Mutating a helical minibinder against an Arthrobacter heavy-metal-associated domain

A histidine sits between two cysteines at one end of the site on the target, a heavy-metal-associated domain-containing protein from an unclassified Arthrobacter. The binder has 81 residues. All structures and effects here are computed, by comparing predicted interfaces, and none is measured.

Target: MPLPDFCADPENTTTALRRITMSTVTATLNISGMTCGHCMASVMEELEALEDVTSVAVELNKGGISRATVTSGSELSAARLTEAVAAAGYLVVSDDA

Starting binder: SSSSSSSDDALERLIIAAFNEILEILKKRYGKEMARKIMRIMFDYYDENLPELIEMVKGKSREEARDILMDYFLRLHAERS

The predicted pose of the binder on its target:
């Protein structure tokens, strides 16, 4: 057996070779025009189709600005999030005053 | 003018919160495809039958509403398959 490293277990060496970046990022989107269940389902479907997205939760606010919370394994660009919501037919709005 | 608060708004938010939790459970139990199918059924039902959903969750905690609704929509999916 030419490979002596077939035994598993020097965890210290593995830690030095693997930089495990375990970050969970939560982005909150304010979404205008999302007023119905079909709307929410479409937005969730488009957001969940993005790479690295693990979870999407929605809060419906009929007549106002609804909110989607996106949990991902890495940060997604605002452009990609906005594009996904636009593909569902809705508009991400800023939370600035 | 907005002179009244609506308890139905609170129940609607409870239903949506329950839907979010149901979808997470379904993803873990059955996979993303099943969760997406049930998501469509639940949100279509929300659009068409909101008063009925409100009655099902009245007086229930979020956890109770989640369990009631999840069972209901899984049965509905099975009947429509």

That histidine, target H38, lies in a helix that also presents M40, A41, M44, E45 and E48. Binder helix 2 lies against it, while helix 1 reaches the target strand from T54 to V58. Each round mutates the template, the best binder so far.

Round 1 is M39R+R40K+Y46E, all in helix 2. M39 rests on target A41, M44 and E45, R40 touches A41 and bonds to S42 and E45, and Y46 leans on L60. Predicted affinity is much lower. R39 pairs with target E45 and E48, but K40 and E46 hardly reach the target, so the new salt bridges probably cannot repay the lost contacts.

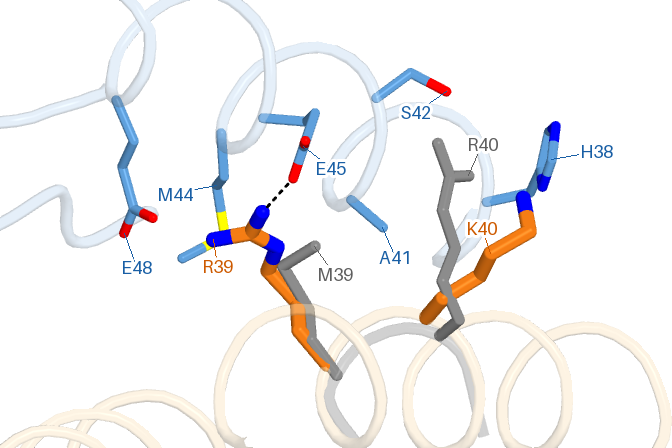
M39R and R40K near target M44, E45 and E48, with old side chains gray, new ones orange and target residues blue. These views use one predicted model apiece and draw its polar contacts as dashes; some don't hold up in repeat predictions, and the text doesn't count them.

Round 2 tries E24H+R40E+F43M. E24 is near the like charge of target E48, R40 pairs with E45, and F43 covers G37, M40, A41 and M44. The predicted loss is large, and the binder has no reliable placement. A glutamate at 40 would plausibly repel target E45.

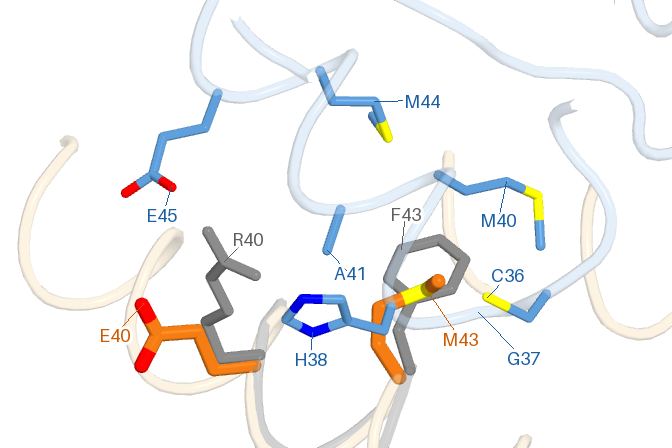
F43M and R40E overlaid on the template's pose, near target M40, A41 and E45.

Round 3 is E12D+L23K+F43L. E12 grazes target K62, L23 lies against M44, and F43 spans G37 to M44. Predicted binding is improved, and this becomes the template. K23 keeps the contact with target M44 and takes over from binder K27 in pairing with E48. L43 still covers target G37, M40 and A41, while binder R40 and Y46 gain hydrogen bonds to target H38 and K62. Lysine may suit 23 by offering both a greasy stem and a charged tip, though no mutation is isolated.

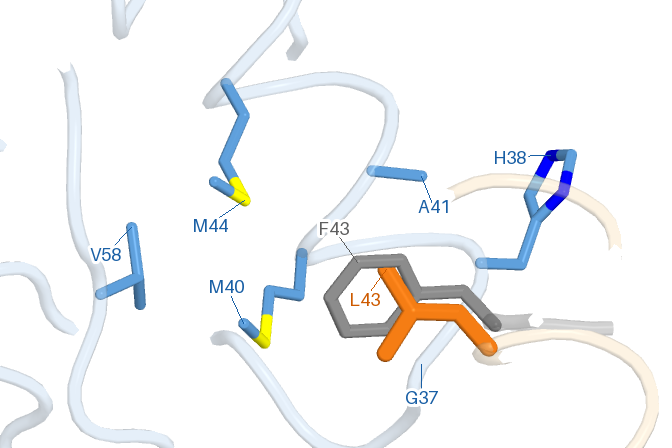
F43L beside target G37, M40, A41 and M44.

Round 4 puts L43F+Y46W+D47A into helix 2. L43 covers target G37, M40 and A41, Y46 touches L60 and bonds to K62, and D47 bonds to the backbone of G37 and H38. A large predicted loss follows. W46 spreads from target C36 to K62, but the hydrogen bonds from 46 and 47 vanish. An aspartate can cap exposed backbone amides at the start of a helix, and extra packing may be a poor substitute.

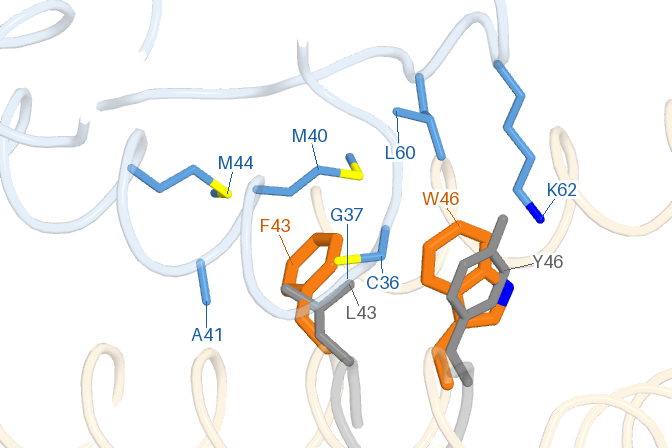
L43F and Y46W among target C36, M40, L60 and K62.

In round 5, R40W+L43K+D47L replaces the residues contacting target H38 and E45, the patch around M40, and the G37 backbone. Predicted binding is sharply reduced, with no dependable pose. Nonpolar groups replace two polar anchors while a charge faces a nonpolar patch, a likely mismatch at all three.

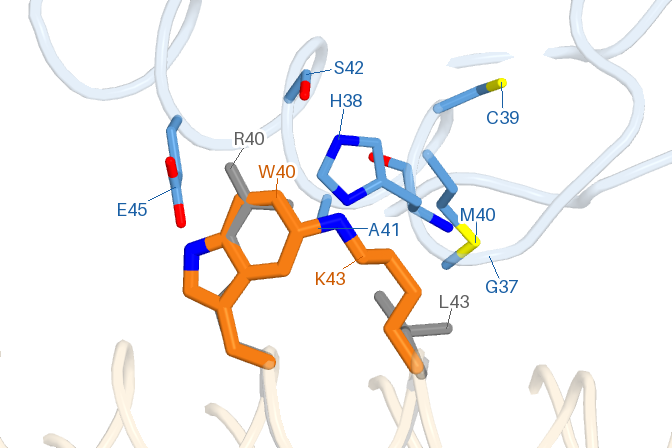
L43K and R40W superposed on the template's pose, by target H38, M40 and E45.

Round 6 tests K23Y+L43F+D47T. K23 meets target M44 and E48, L43 sits over G37, M40 and A41, and D47 holds the backbone beside C36. Predicted affinity is far lower, and the docking is uncertain. Losing both charges could explain it.

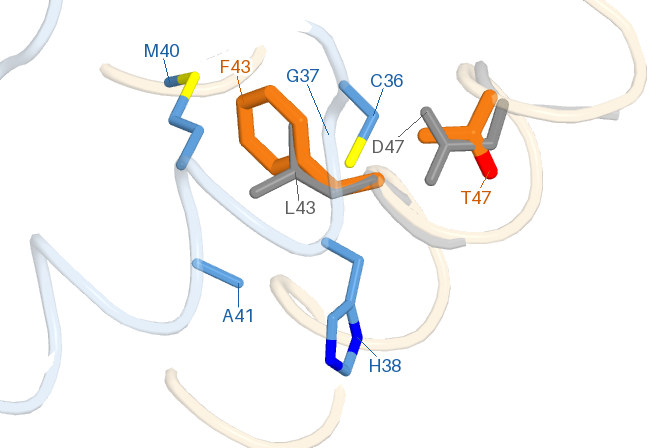
D47T and L43F laid onto the template's pose, near target C36, G37 and H38.

Round 7 is I16Y+E24H+L43F. I16 nestles against target M40 and L60, E24 bonds to S55, and L43 also touches M40. The result is a large predicted loss without a trustworthy pose. Two rings might crowd target M40, although the starting binder accommodates F43.

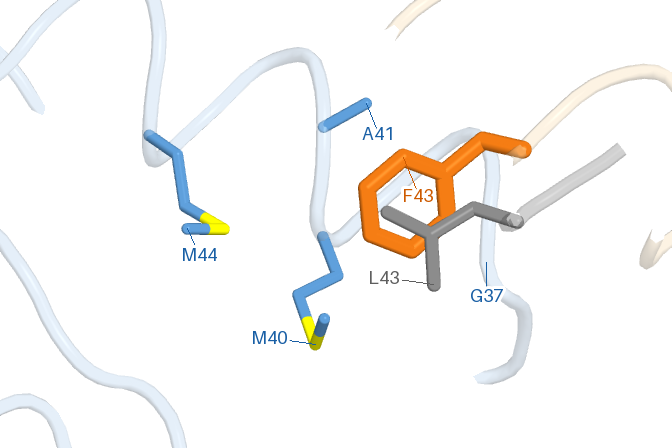
L43F with target G37, M40, A41 and M44.

Round 8 brings I16K+E24P+Y46I. I16 and Y46 share target L60, and E24 reaches S55. Predicted binding is greatly reduced, and no clear complex emerges. Lysine may fit the nonpolar patch poorly, and proline may disrupt helix 1.

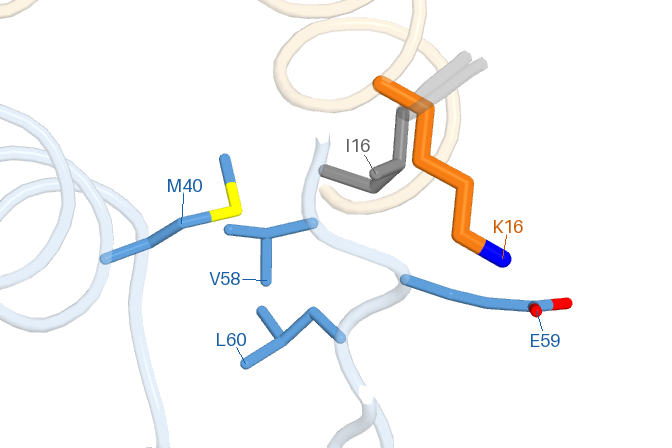
I16K near target M40, V58 and L60.

Round 9 applies R36L+R40Q+Y46P. Both arginines contact target E45, and Y46 meets L60 and K62. Predicted affinity is again much lower, with the placement unresolved. Target E45 loses its positive neighbours, and proline probably strains helix 2.

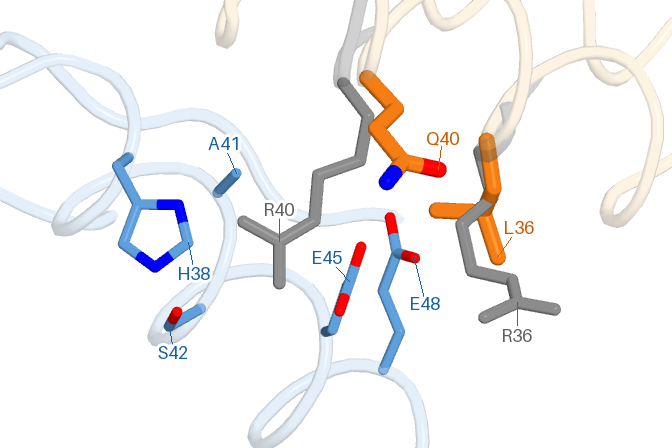
R40Q and R36L overlaid on the template's pose, near target H38 and E45.

Round 10 is N20K+K27M+R40W. N20 and K27 bond to the target backbone at V58 and T54, and R40 links H38 and E45. The predicted loss is heavy, and the pose is unreliable. Disturbing polar anchors on both helices is a likely cause.

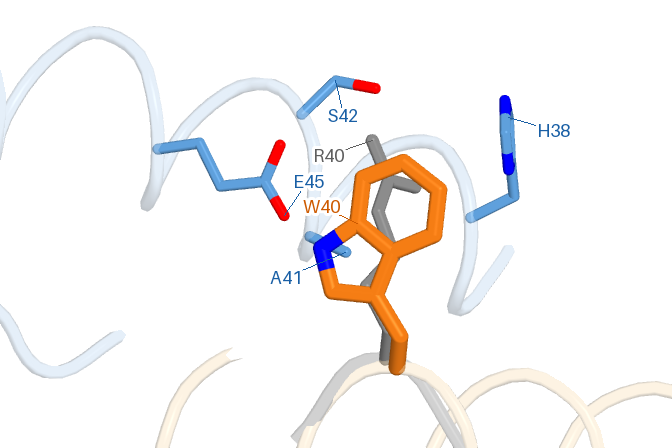
R40W set on the template's pose, beside target H38, A41 and E45.

Round 11 makes S7E+K58R+I68A, in helix 1, a loop and helix 3 of the binder. None of the old residues consistently touches the target. Predicted affinity is higher, and the variant becomes the template. The new residues make no lasting contact either, so the interface does not explain the gain.

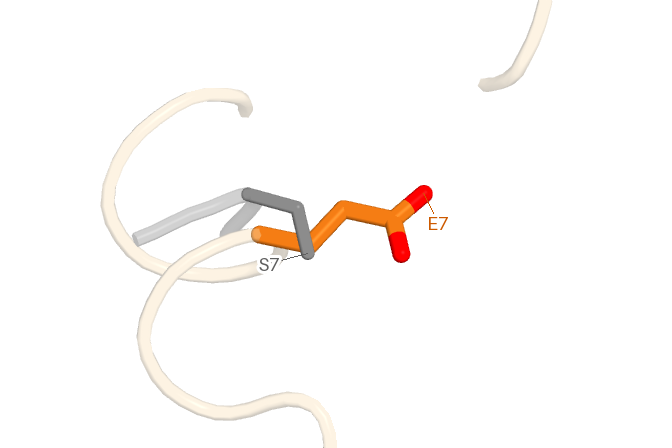
S7E, with no target residue close enough to draw.

Round 12 tries N20W+L43Y+D47P. N20 lies on target A57 and bonds to the V58 backbone, L43 covers G37, M40 and A41, and D47 bonds to G37 and H38. Predicted binding is much reduced, with no settled pose. Bulky rings may not fit these close contacts, and proline cannot supply the aspartate's bonds.

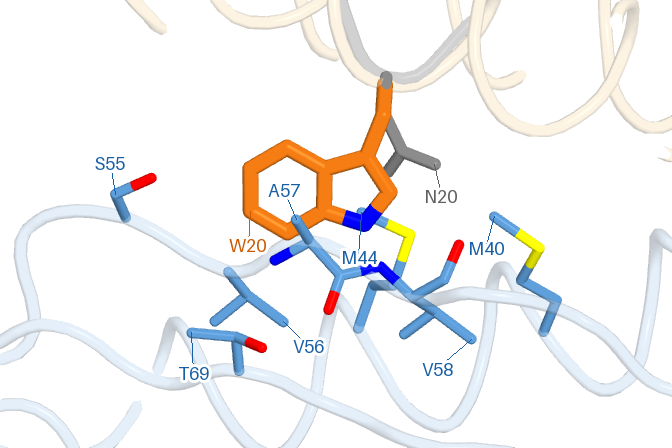
N20W superposed on the template's pose, near target V56, A57 and V58.

Round 13 is R13K+K60M+D71E, at binder positions with no persistent target contact. Predicted binding is essentially unchanged, and the template stays. K13 bonds to target N61 and binder Y46 now leans on K62, with no evident net benefit.

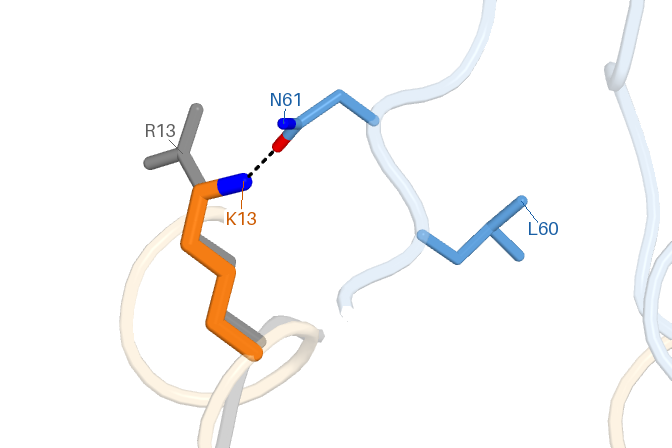
R13K near target L60 and N61.

Round 14 places S2P+R13K+A18L in helix 1, where none of the three holds on to the target. There is a predicted gain, and all three are carried forward. K13 only brushes target N61, and P2 and L18 have no stable contact with the target. The contacts offer no explanation, though an effect on the binder's own fold is possible.

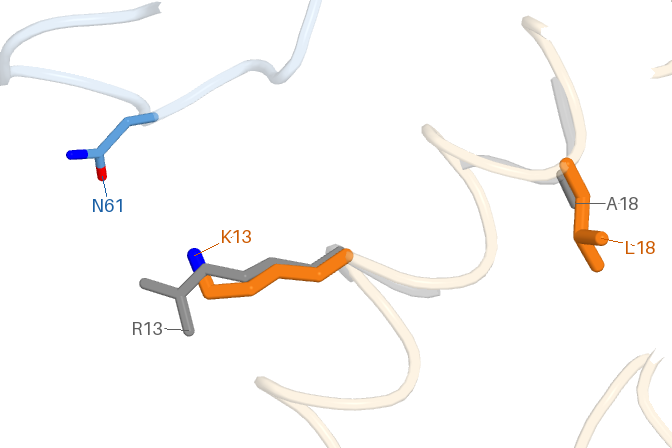
R13K and A18L, with target N61.

Round 15 is R40L+L43K+D44F. R40 bonds to target H38 and E45, L43 covers the M40 patch, and D44 grazes H38. Predicted affinity is far lower, and the binder's position is in doubt. As in round 5, polar and nonpolar roles are swapped, probably to the cost of both.

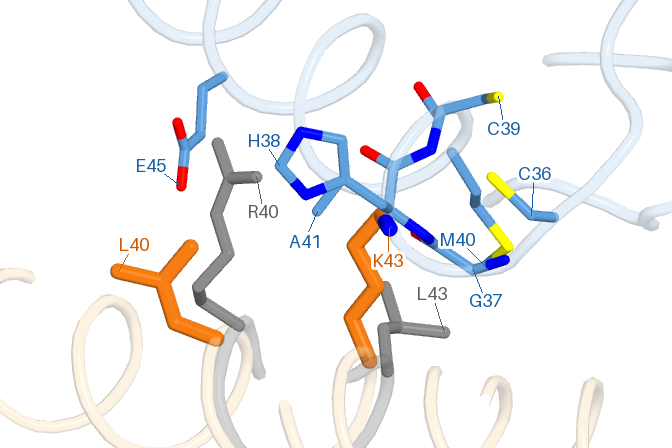
R40L and L43K laid onto the template's pose, by target H38, M40 and E45.

Round 16 tests D12E+K27Q+L43S. D12 pairs with target K62, K27 bonds to the T54 backbone, and L43 covers G37, M40 and A41. A large predicted loss results, so the template stays. E12 and Q27 preserve their predecessors' bonds, but S43 touches only target G37. Lost packing on M40 and A41 is the likeliest reason.

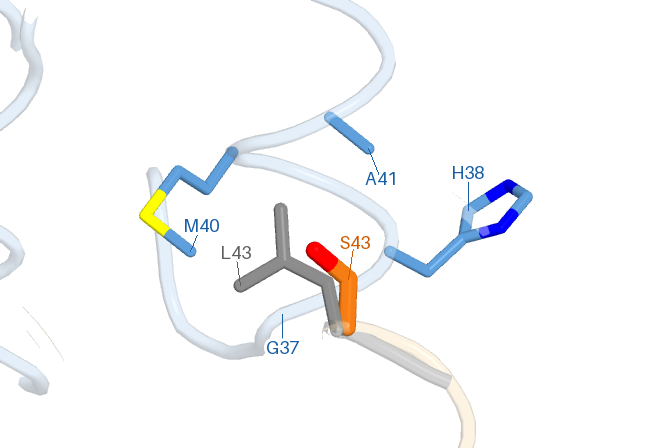
L43S beside target G37, M40 and A41.

The best design comes from round 14 and carries S2P+S7E+E12D+R13K+A18L+L23K+F43L+K58R+I68A. Its modelled interface is confident, and its predicted affinity is much higher than at the start.

Final binder: SPSSSSEDDALDKLIIALFNEIKEILKKRYGKEMARKIMRIMLDYYDENLPELIEMVRGKSREEARDALMDYFLRLHAERS

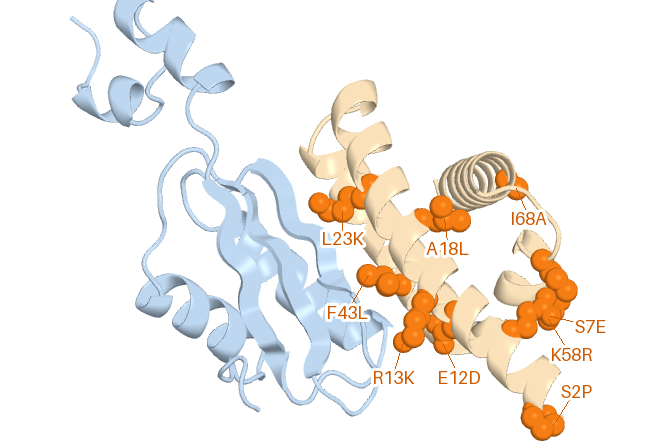
The final complex, with the target pale blue, the binder pale orange and side chains changed from the start as orange spheres.

Because mutations always come together, the preferences of single positions are inferences. The predictions favor a nonpolar centre: leucine at binder 43 over target G37, M40 and A41, isoleucine at 16 against M40 and L60, and methionine at 39 on M44. They favor positive charge along the target's acidic edge, with binder R36 and R40 at E45 and K23 at E48, and R40 also reaching H38.

Polar anchors complete the rim. Binder D47 bonds to the target backbone at G37 and H38, N20 and K27 to the backbone at V58 and T54, and Y46 and D12 meet target K62. The predictions argue against replacing R40 or D47, putting charged or tiny residues at 43, crowding the centre with rings, and inserting proline within the contacting stretches of helix.